Mutations in a minibinder designed against a Cytophagales DUF4440 domain-containing protein

The target is a DUF4440 domain-containing protein from Cytophagales.

Target sequence: MNRVPTLSWHYKANSDLMKYLFSFLCALTSVTAFAQADKTEEQILNLSKRKFDWLTGKNYDSMLVNFDSRLQFVHSNGWTETRQEIIDDLKSGKLNYQKITIHQATARVYAASAVVVGTGKFEGLNQGTPFALDLRYTEVYVRDGHRWKLASRHANRMP

Starting binder sequence: GEDETRRNQAIMRAFLLEARRRGVDDPGEPIPALQRRFGADTFVALFKAADPDLQNLVLDFLKI

Predicted structure:
Amino acid sequence: MNRVPTLSWHYKANSDLMKYLFSFLCALTSVTAFAQADKTEEQILNLSKRKFDWLTGKNYDSMLVNFDSRLQFVHSNGWTETRQEIIDDLKSGKLNYQKITIHQATARVYAASAVVVGTGKFEGLNQGTPFALDLRYTEVYVRDGHRWKLASRHANRMP
Amino acid sequence: GEDETRRNQAIMRAFLLEARRRGVDDPGEPIPALQRRFGADTFVALFKAADPDLQNLVLDFLKI
């Protein structure tokens, strides 16, 4: 009676297959996590770029939605403004960004926060005085519900 | 003329250096004060004609 030991052979082959499927699933989840991190970094860099367009374009509604209520906006001279104070200075014309050219920026995402470091040329008027400054800046974004919001910006003049 | 420009720039420099020396105690709003003293158009002309050190000193007192 030559019965093929199909159950034992089938079970061993299935056990090896399950090990390969587990390894493939683990690899797939790692690739998916990489893709999500890259998308979030791009999302943060795009938000940072649009923020500069809101400053030059005086889009106060976008600032209110996308800036954290506890924002600290640290200017290149070290003076700090709240979200409302920077909006008020833009509304009054005390600060007028006319052109912002970003040279480079990178984002690093840490779970519920992200950090952007960049450089750019910032041109405009402050109370009629023209400025054209190369700035290095750091920006911190925090997740608030389903939205990323600017929580801190600190700029300094480059030599 | 040129003598008045140099005098006014010396006033600007001295005022801003004193404001910087006072630093965190009371920087105030020294640029608006200079603008009230000279007038807005004259202040901008004095700034544009200033050497780089004075220009940088003025810019250090602006929110940018």

Nothing here is measured: all structures and effects on binding are predictions of a model.

Round 1 introduces N56Y and F61L into the binder's fourth helix, and predicted binding falls far below that of the starting design, the initial incumbent. N56 hydrogen-bonds to and rests against target R157, while F61 only grazes target N77 and W79. The variant cannot be placed reliably, and neither mutation can be blamed individually.

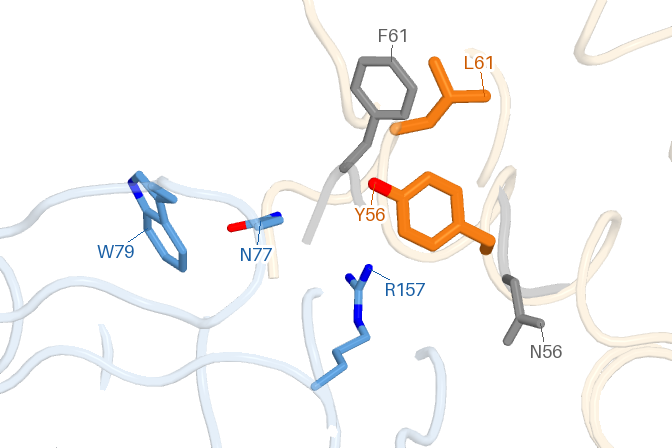
N56Y and F61L with target N77, W79 and R157; old side chains are gray, new ones orange and target residues blue. Only one of the repeated predictions is pictured each time, with dashes for its possible hydrogen bonds; only those that persist from model to model count as bonds in the text.

In round 2, L59H and I64V together improve predicted affinity and give a new incumbent. H59, in the fourth helix, keeps the leucine's contact with target F131 and adds L133. At the C-terminus, V64 retains the packing on both and the backbone hydrogen bond to target H75, and gains a backbone-to-backbone bond with S76. Either may account for the gain, which comes although binder N56 stops packing on target R157.

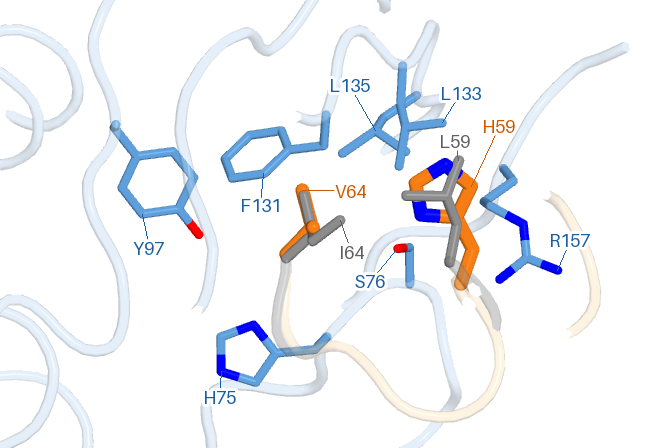
I64V and L59H with target H75, S76, F131 and L133.

The round 3 variant, F61Y, is judged a greatly impaired binder by the model and has no reliable pose. F61 hardly reaches target N77, so its contacts do not explain this. The added hydroxyl may disturb the binder's own packing.

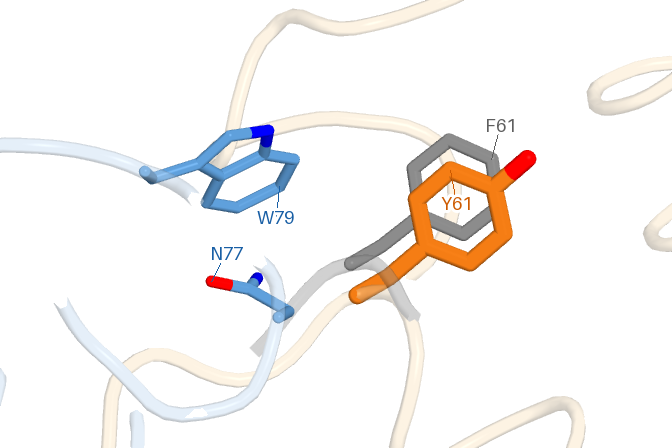
F61Y with target N77 and W79.

If D25A and V64I are made, as in round 4, recognition of the target is expected to deteriorate sharply. Loop residue 25 goes from no steady contact to brushing target W79. I64 packs on target N126, F131 and L133 but loses the backbone bonds to H75 and S76. The pose shifts and binder K63 loses its salt bridge to target D89, with neither mutation isolated as the cause.

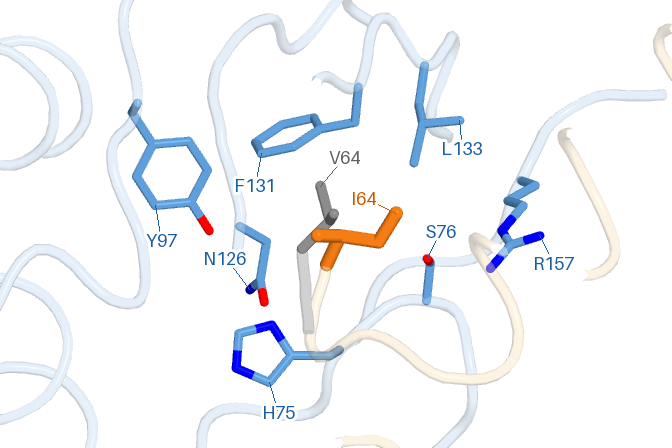
V64I with target H75, S76, N126, F131 and L133.

Carrying P32Q in round 5, the binder is predicted to bind worse than the incumbent. P32, in the second helix, has no steady contact, whereas the glutamine hydrogen-bonds to target Q127. However, binder K48 leaves target P130 and binder H59 leaves F131, which suggests that the new bond comes at the expense of packing elsewhere.

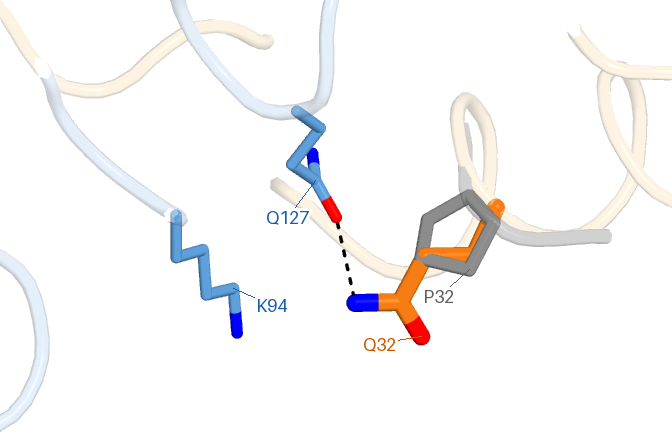
P32Q with target K94 and Q127.

Modelled binding after V64S, in round 6, drops steeply, and no dependable pose remains. Serine could in principle make the same backbone bonds, so the likely loss is the valine's nonpolar packing on target F131 and L133.

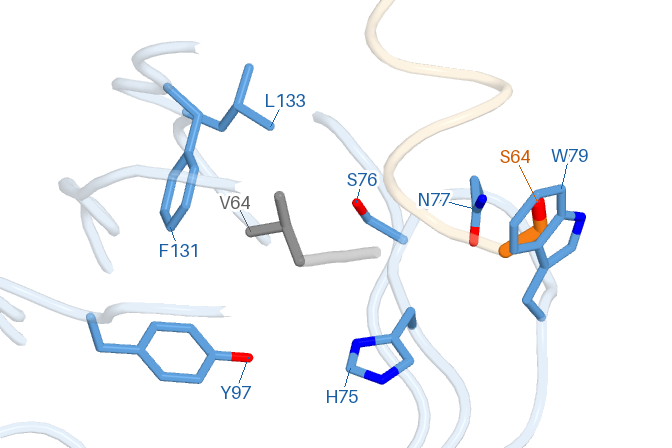
V64S laid onto the earlier pose, with target H75, S76, F131 and L133.

Introduced together in round 7, V58N and V64H severely compromise predicted affinity and leave the pose uncertain. V58, in the fourth helix, has no steady target contact. A polar ring may fit poorly where V64 meets target F131 and L133, but the two effects are not separated.

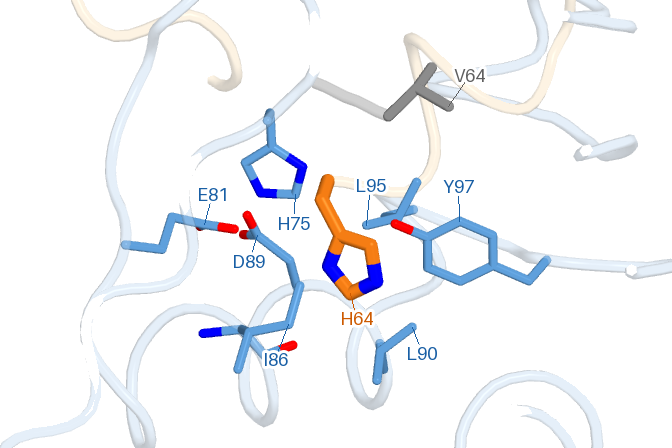
V64H laid onto the earlier pose, with target H75, E81, L95 and Y97.

Round 8 tests D60E, and the computed verdict is an impaired binder. D60, in the fourth helix, forms a salt bridge with target R157, whereas the glutamate only skims R157 and N77. The charge is unchanged, so the extra methylene probably misplaces the carboxylate.

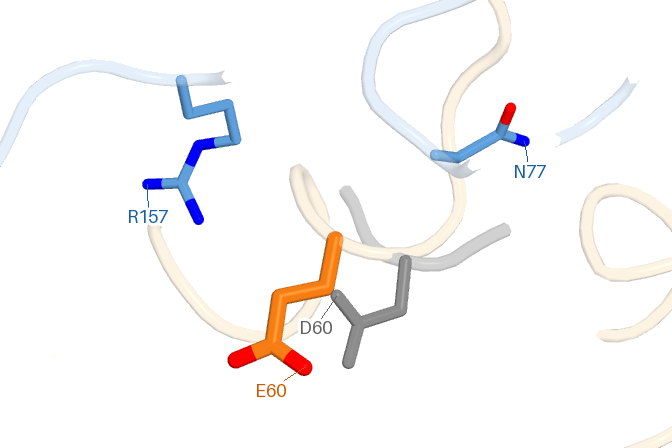
D60E with target N77 and R157.

Should L62N be made (round 9), predicted recognition deteriorates greatly. L62, in the C-terminal loop, lies against target N126 and T129. The asparagine keeps N126 and makes a backbone hydrogen bond to target N77 but loses T129, suggesting that this site needs nonpolar bulk.

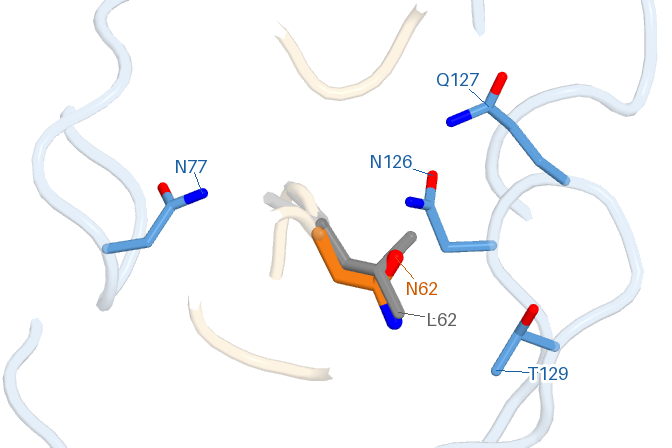
L62N with target N77, N126 and T129.

With F47W in round 10, the binder is expected to bind far worse than the incumbent, and its placement is unresolved. F47, in the third helix, packs on target T129 and P130, where the larger indole may not fit.

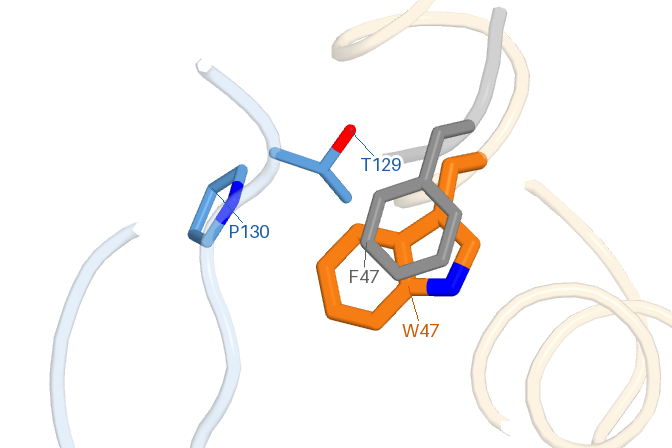
F47W with target T129 and P130.

Per the model, L62M in round 11 moves binding upward, and the variant becomes the incumbent. Methionine holds both target N126 and T129 and adds a backbone bond to N77. Binder Q35 gains a hydrogen bond to target T129, and binder V44 replaces F47 and K48 against P130, while binder H59 leaves target F131. Asparagine also makes the N77 bond, so the advantage more plausibly lies in a long, flexible, nonpolar side chain.

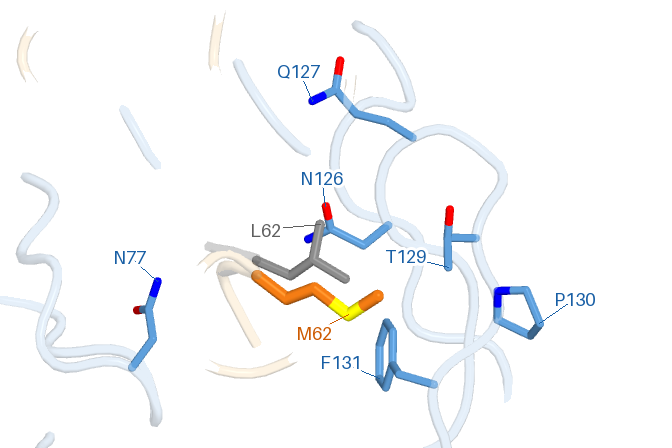
L62M with target N77, N126, T129, P130 and F131.

Introduced into this incumbent in round 12, V64S again gives a much weaker predicted affinity and no trustworthy pose. The repeat supports a need for nonpolar contact with target F131 and L133.

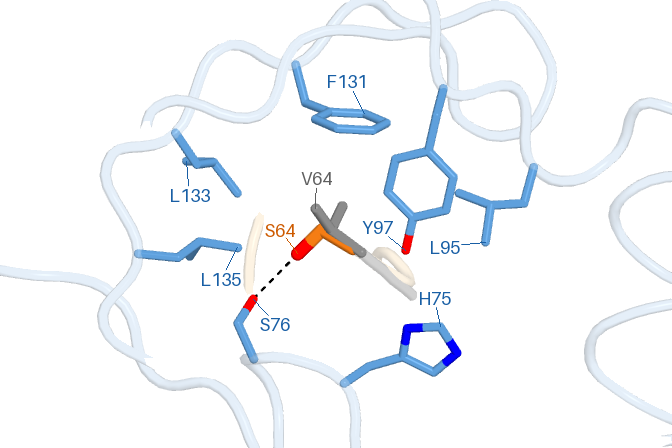
V64S with target H75, S76, F131 and L133.

The round 13 variant combines E29D, F43Y, F47R and K63M, and is modelled as a severely impaired binder with no settled pose. E29 has no steady contact, but F43 and F47 both rest on target T129. K63, in the C-terminal loop, packs on target H75, W79 and E81 and forms salt bridges with E81 and D89, which methionine cannot make. Any of these changes could contribute.

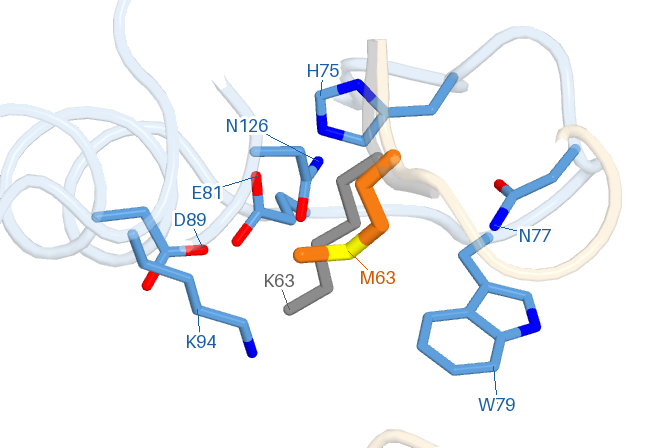
K63M with target H75, W79, E81 and D89.

If H59V is made, in round 14, recognition is predicted to deteriorate. Valine still packs on target L133 and R157, but the backbone hydrogen bond to R157 disappears. A short, branched side chain may seat this helix less well than a ring does.

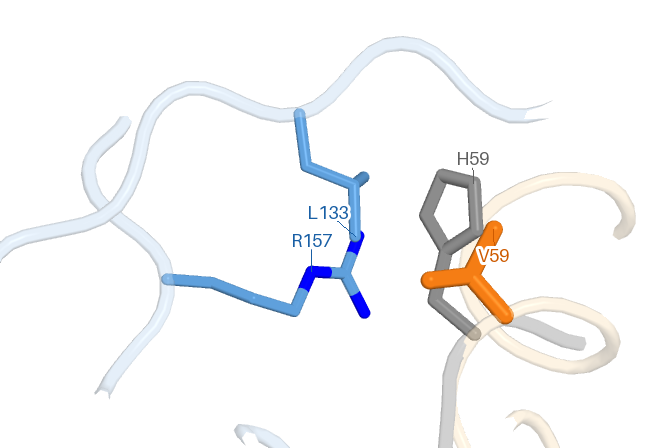
H59V with target L133 and R157.

Carrying P32A in round 15, the binder is predicted to bind better and becomes the incumbent. Proline by now packs on target Q127, and alanine scarcely meets it, so contacts do not explain the gain. Alanine may suit the helix while avoiding the bulk of the glutamine tried earlier.

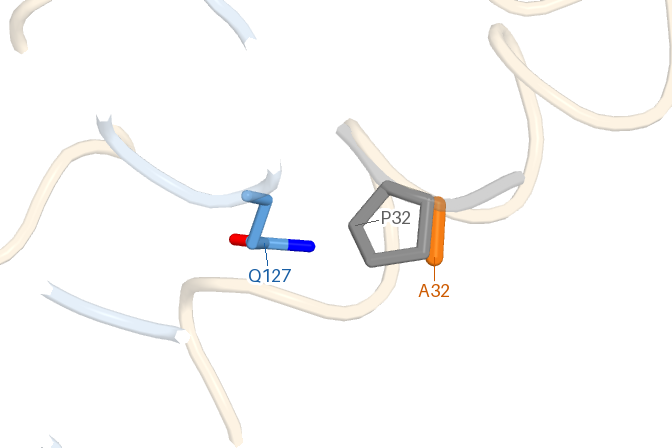
P32A with target Q127.

After D25N, P27S, G28R and M62V in round 16, computed binding moves far downward. Loop residue 25 brushes target W79 as before, but S27 gives up the proline's packing on that ring. R28, in the second helix, also just grazes W79 and lacks the glycine's backbone bond to target Q127. V62 keeps target N126, loses T129 and switches its backbone bond from N77 to S76. Contacts also rearrange along the third and fourth helices, and no single cause can be assigned.

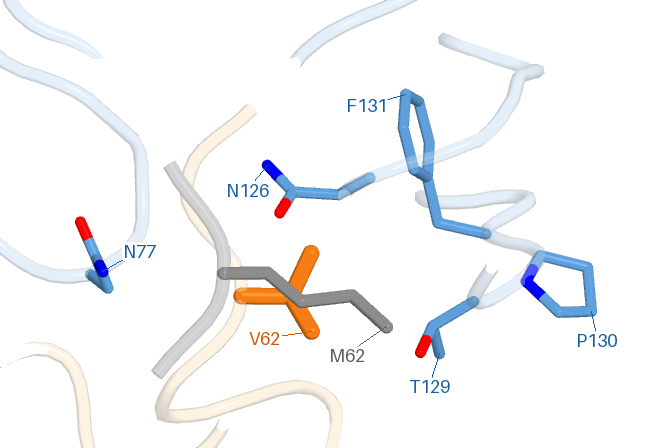
M62V with target N77, N126 and T129.

Introduced in round 17, V24L, P27F, F47I and M62S greatly compromise predicted affinity, and the model finds no convincing pose. V24 barely reaches target W79, but P27 packs on it, F47 on T129, and M62 on N126 and T129. Serine at 62 fits the pattern of poor results with shorter side chains there, although it is not isolated.

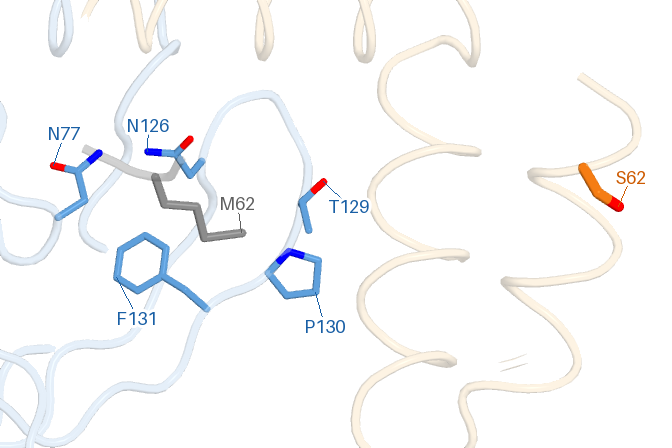
M62S laid onto the earlier pose, with target N77, N126 and T129.

For K63Y, in round 18, the model's verdict is a greatly impaired binder. Tyrosine keeps the packing on target H75 and W79 and the backbone bond to N126, reaches L95 and hydrogen-bonds to D89. Binder M62 also gains target F131. The salt bridges to target E81 and D89 are lost, however, so positive charge appears to matter more here than added packing.

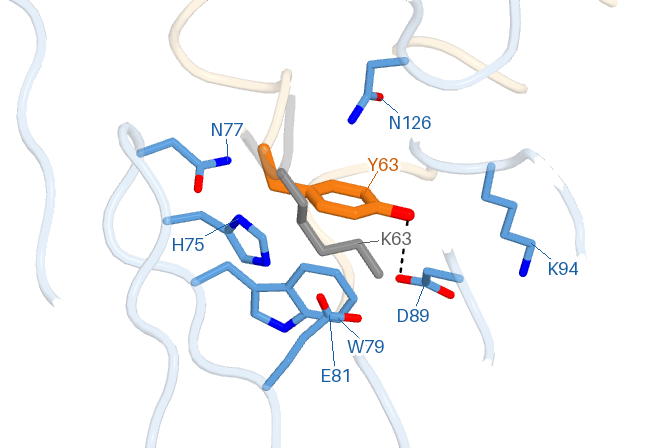
K63Y with target H75, W79, E81, D89 and N126.

Should G28D, K48Q, H59Y and V64I be made, as in round 19, recognition is predicted to improve, and this variant takes over as incumbent. D28 keeps the backbone bond to target Q127, packs on Q127 and K94 and forms a salt bridge with K94, despite lying near the like-charged D89. Residue 48, in the third helix, only skims target P130 either way. Y59 adds target F131 to the histidine's contacts. I64 keeps the valine's contacts and adds backbone bonding to target S76 and R153. Binder V44 gains target T129 and binder N56 a backbone bond to R157, while binder D60 loses its backbone bond to target N77. No mutation can be credited alone, but isoleucine at 64 is evidently tolerated here, despite round 4.

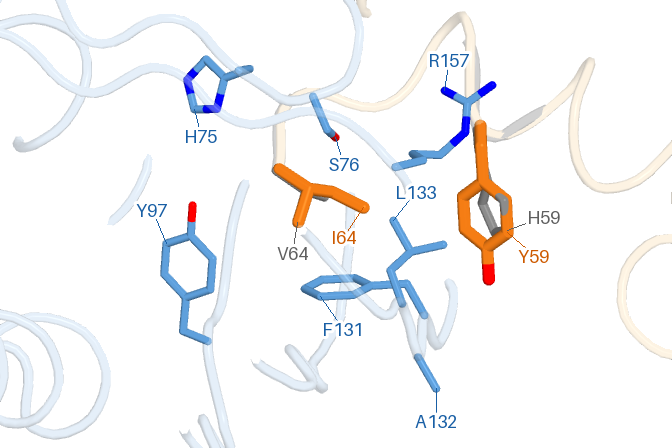
V64I and H59Y with target H75, S76, F131, L133 and R157.

The round 19 design is the best overall, with a confidently modelled interface and predicted binding far better than at the start. It carries G28D, P32A, K48Q, L59Y and L62M, with the original I64 restored.

Final binder sequence: GEDETRRNQAIMRAFLLEARRRGVDDPDEPIAALQRRFGADTFVALFQAADPDLQNLVYDFMKI

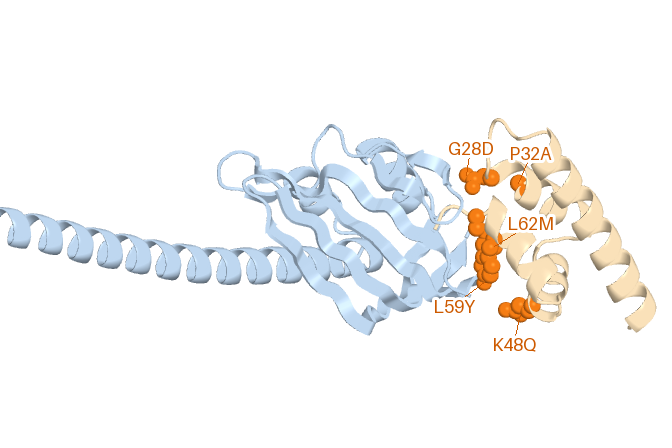
The final complex, with the target pale blue, the binder pale orange and side chains that differ from the start as orange spheres.

The predictions favor an interface carried mainly by the binder's C-terminal residues. These include lysine at 63 for target E81 and D89, valine or isoleucine at 64 for F131 and L133, methionine at 62 for N126 and T129, and aspartate at 60 for R157. A ring at 59 appears to suit target L133 and R157. Phenylalanine is preferred at 47, against target T129, and at 61, and alanine at 32. Binder P27 on target W79, D28 beside K94, and Q35, F43 and V44 around T129 add support, though none is tested alone. The predictions disfavor removing the charge at 63, placing small polar residues at 62 or 64, lengthening the acid at 60, valine at 59, glutamine at 32, and enlarging the rings at 47 or 61.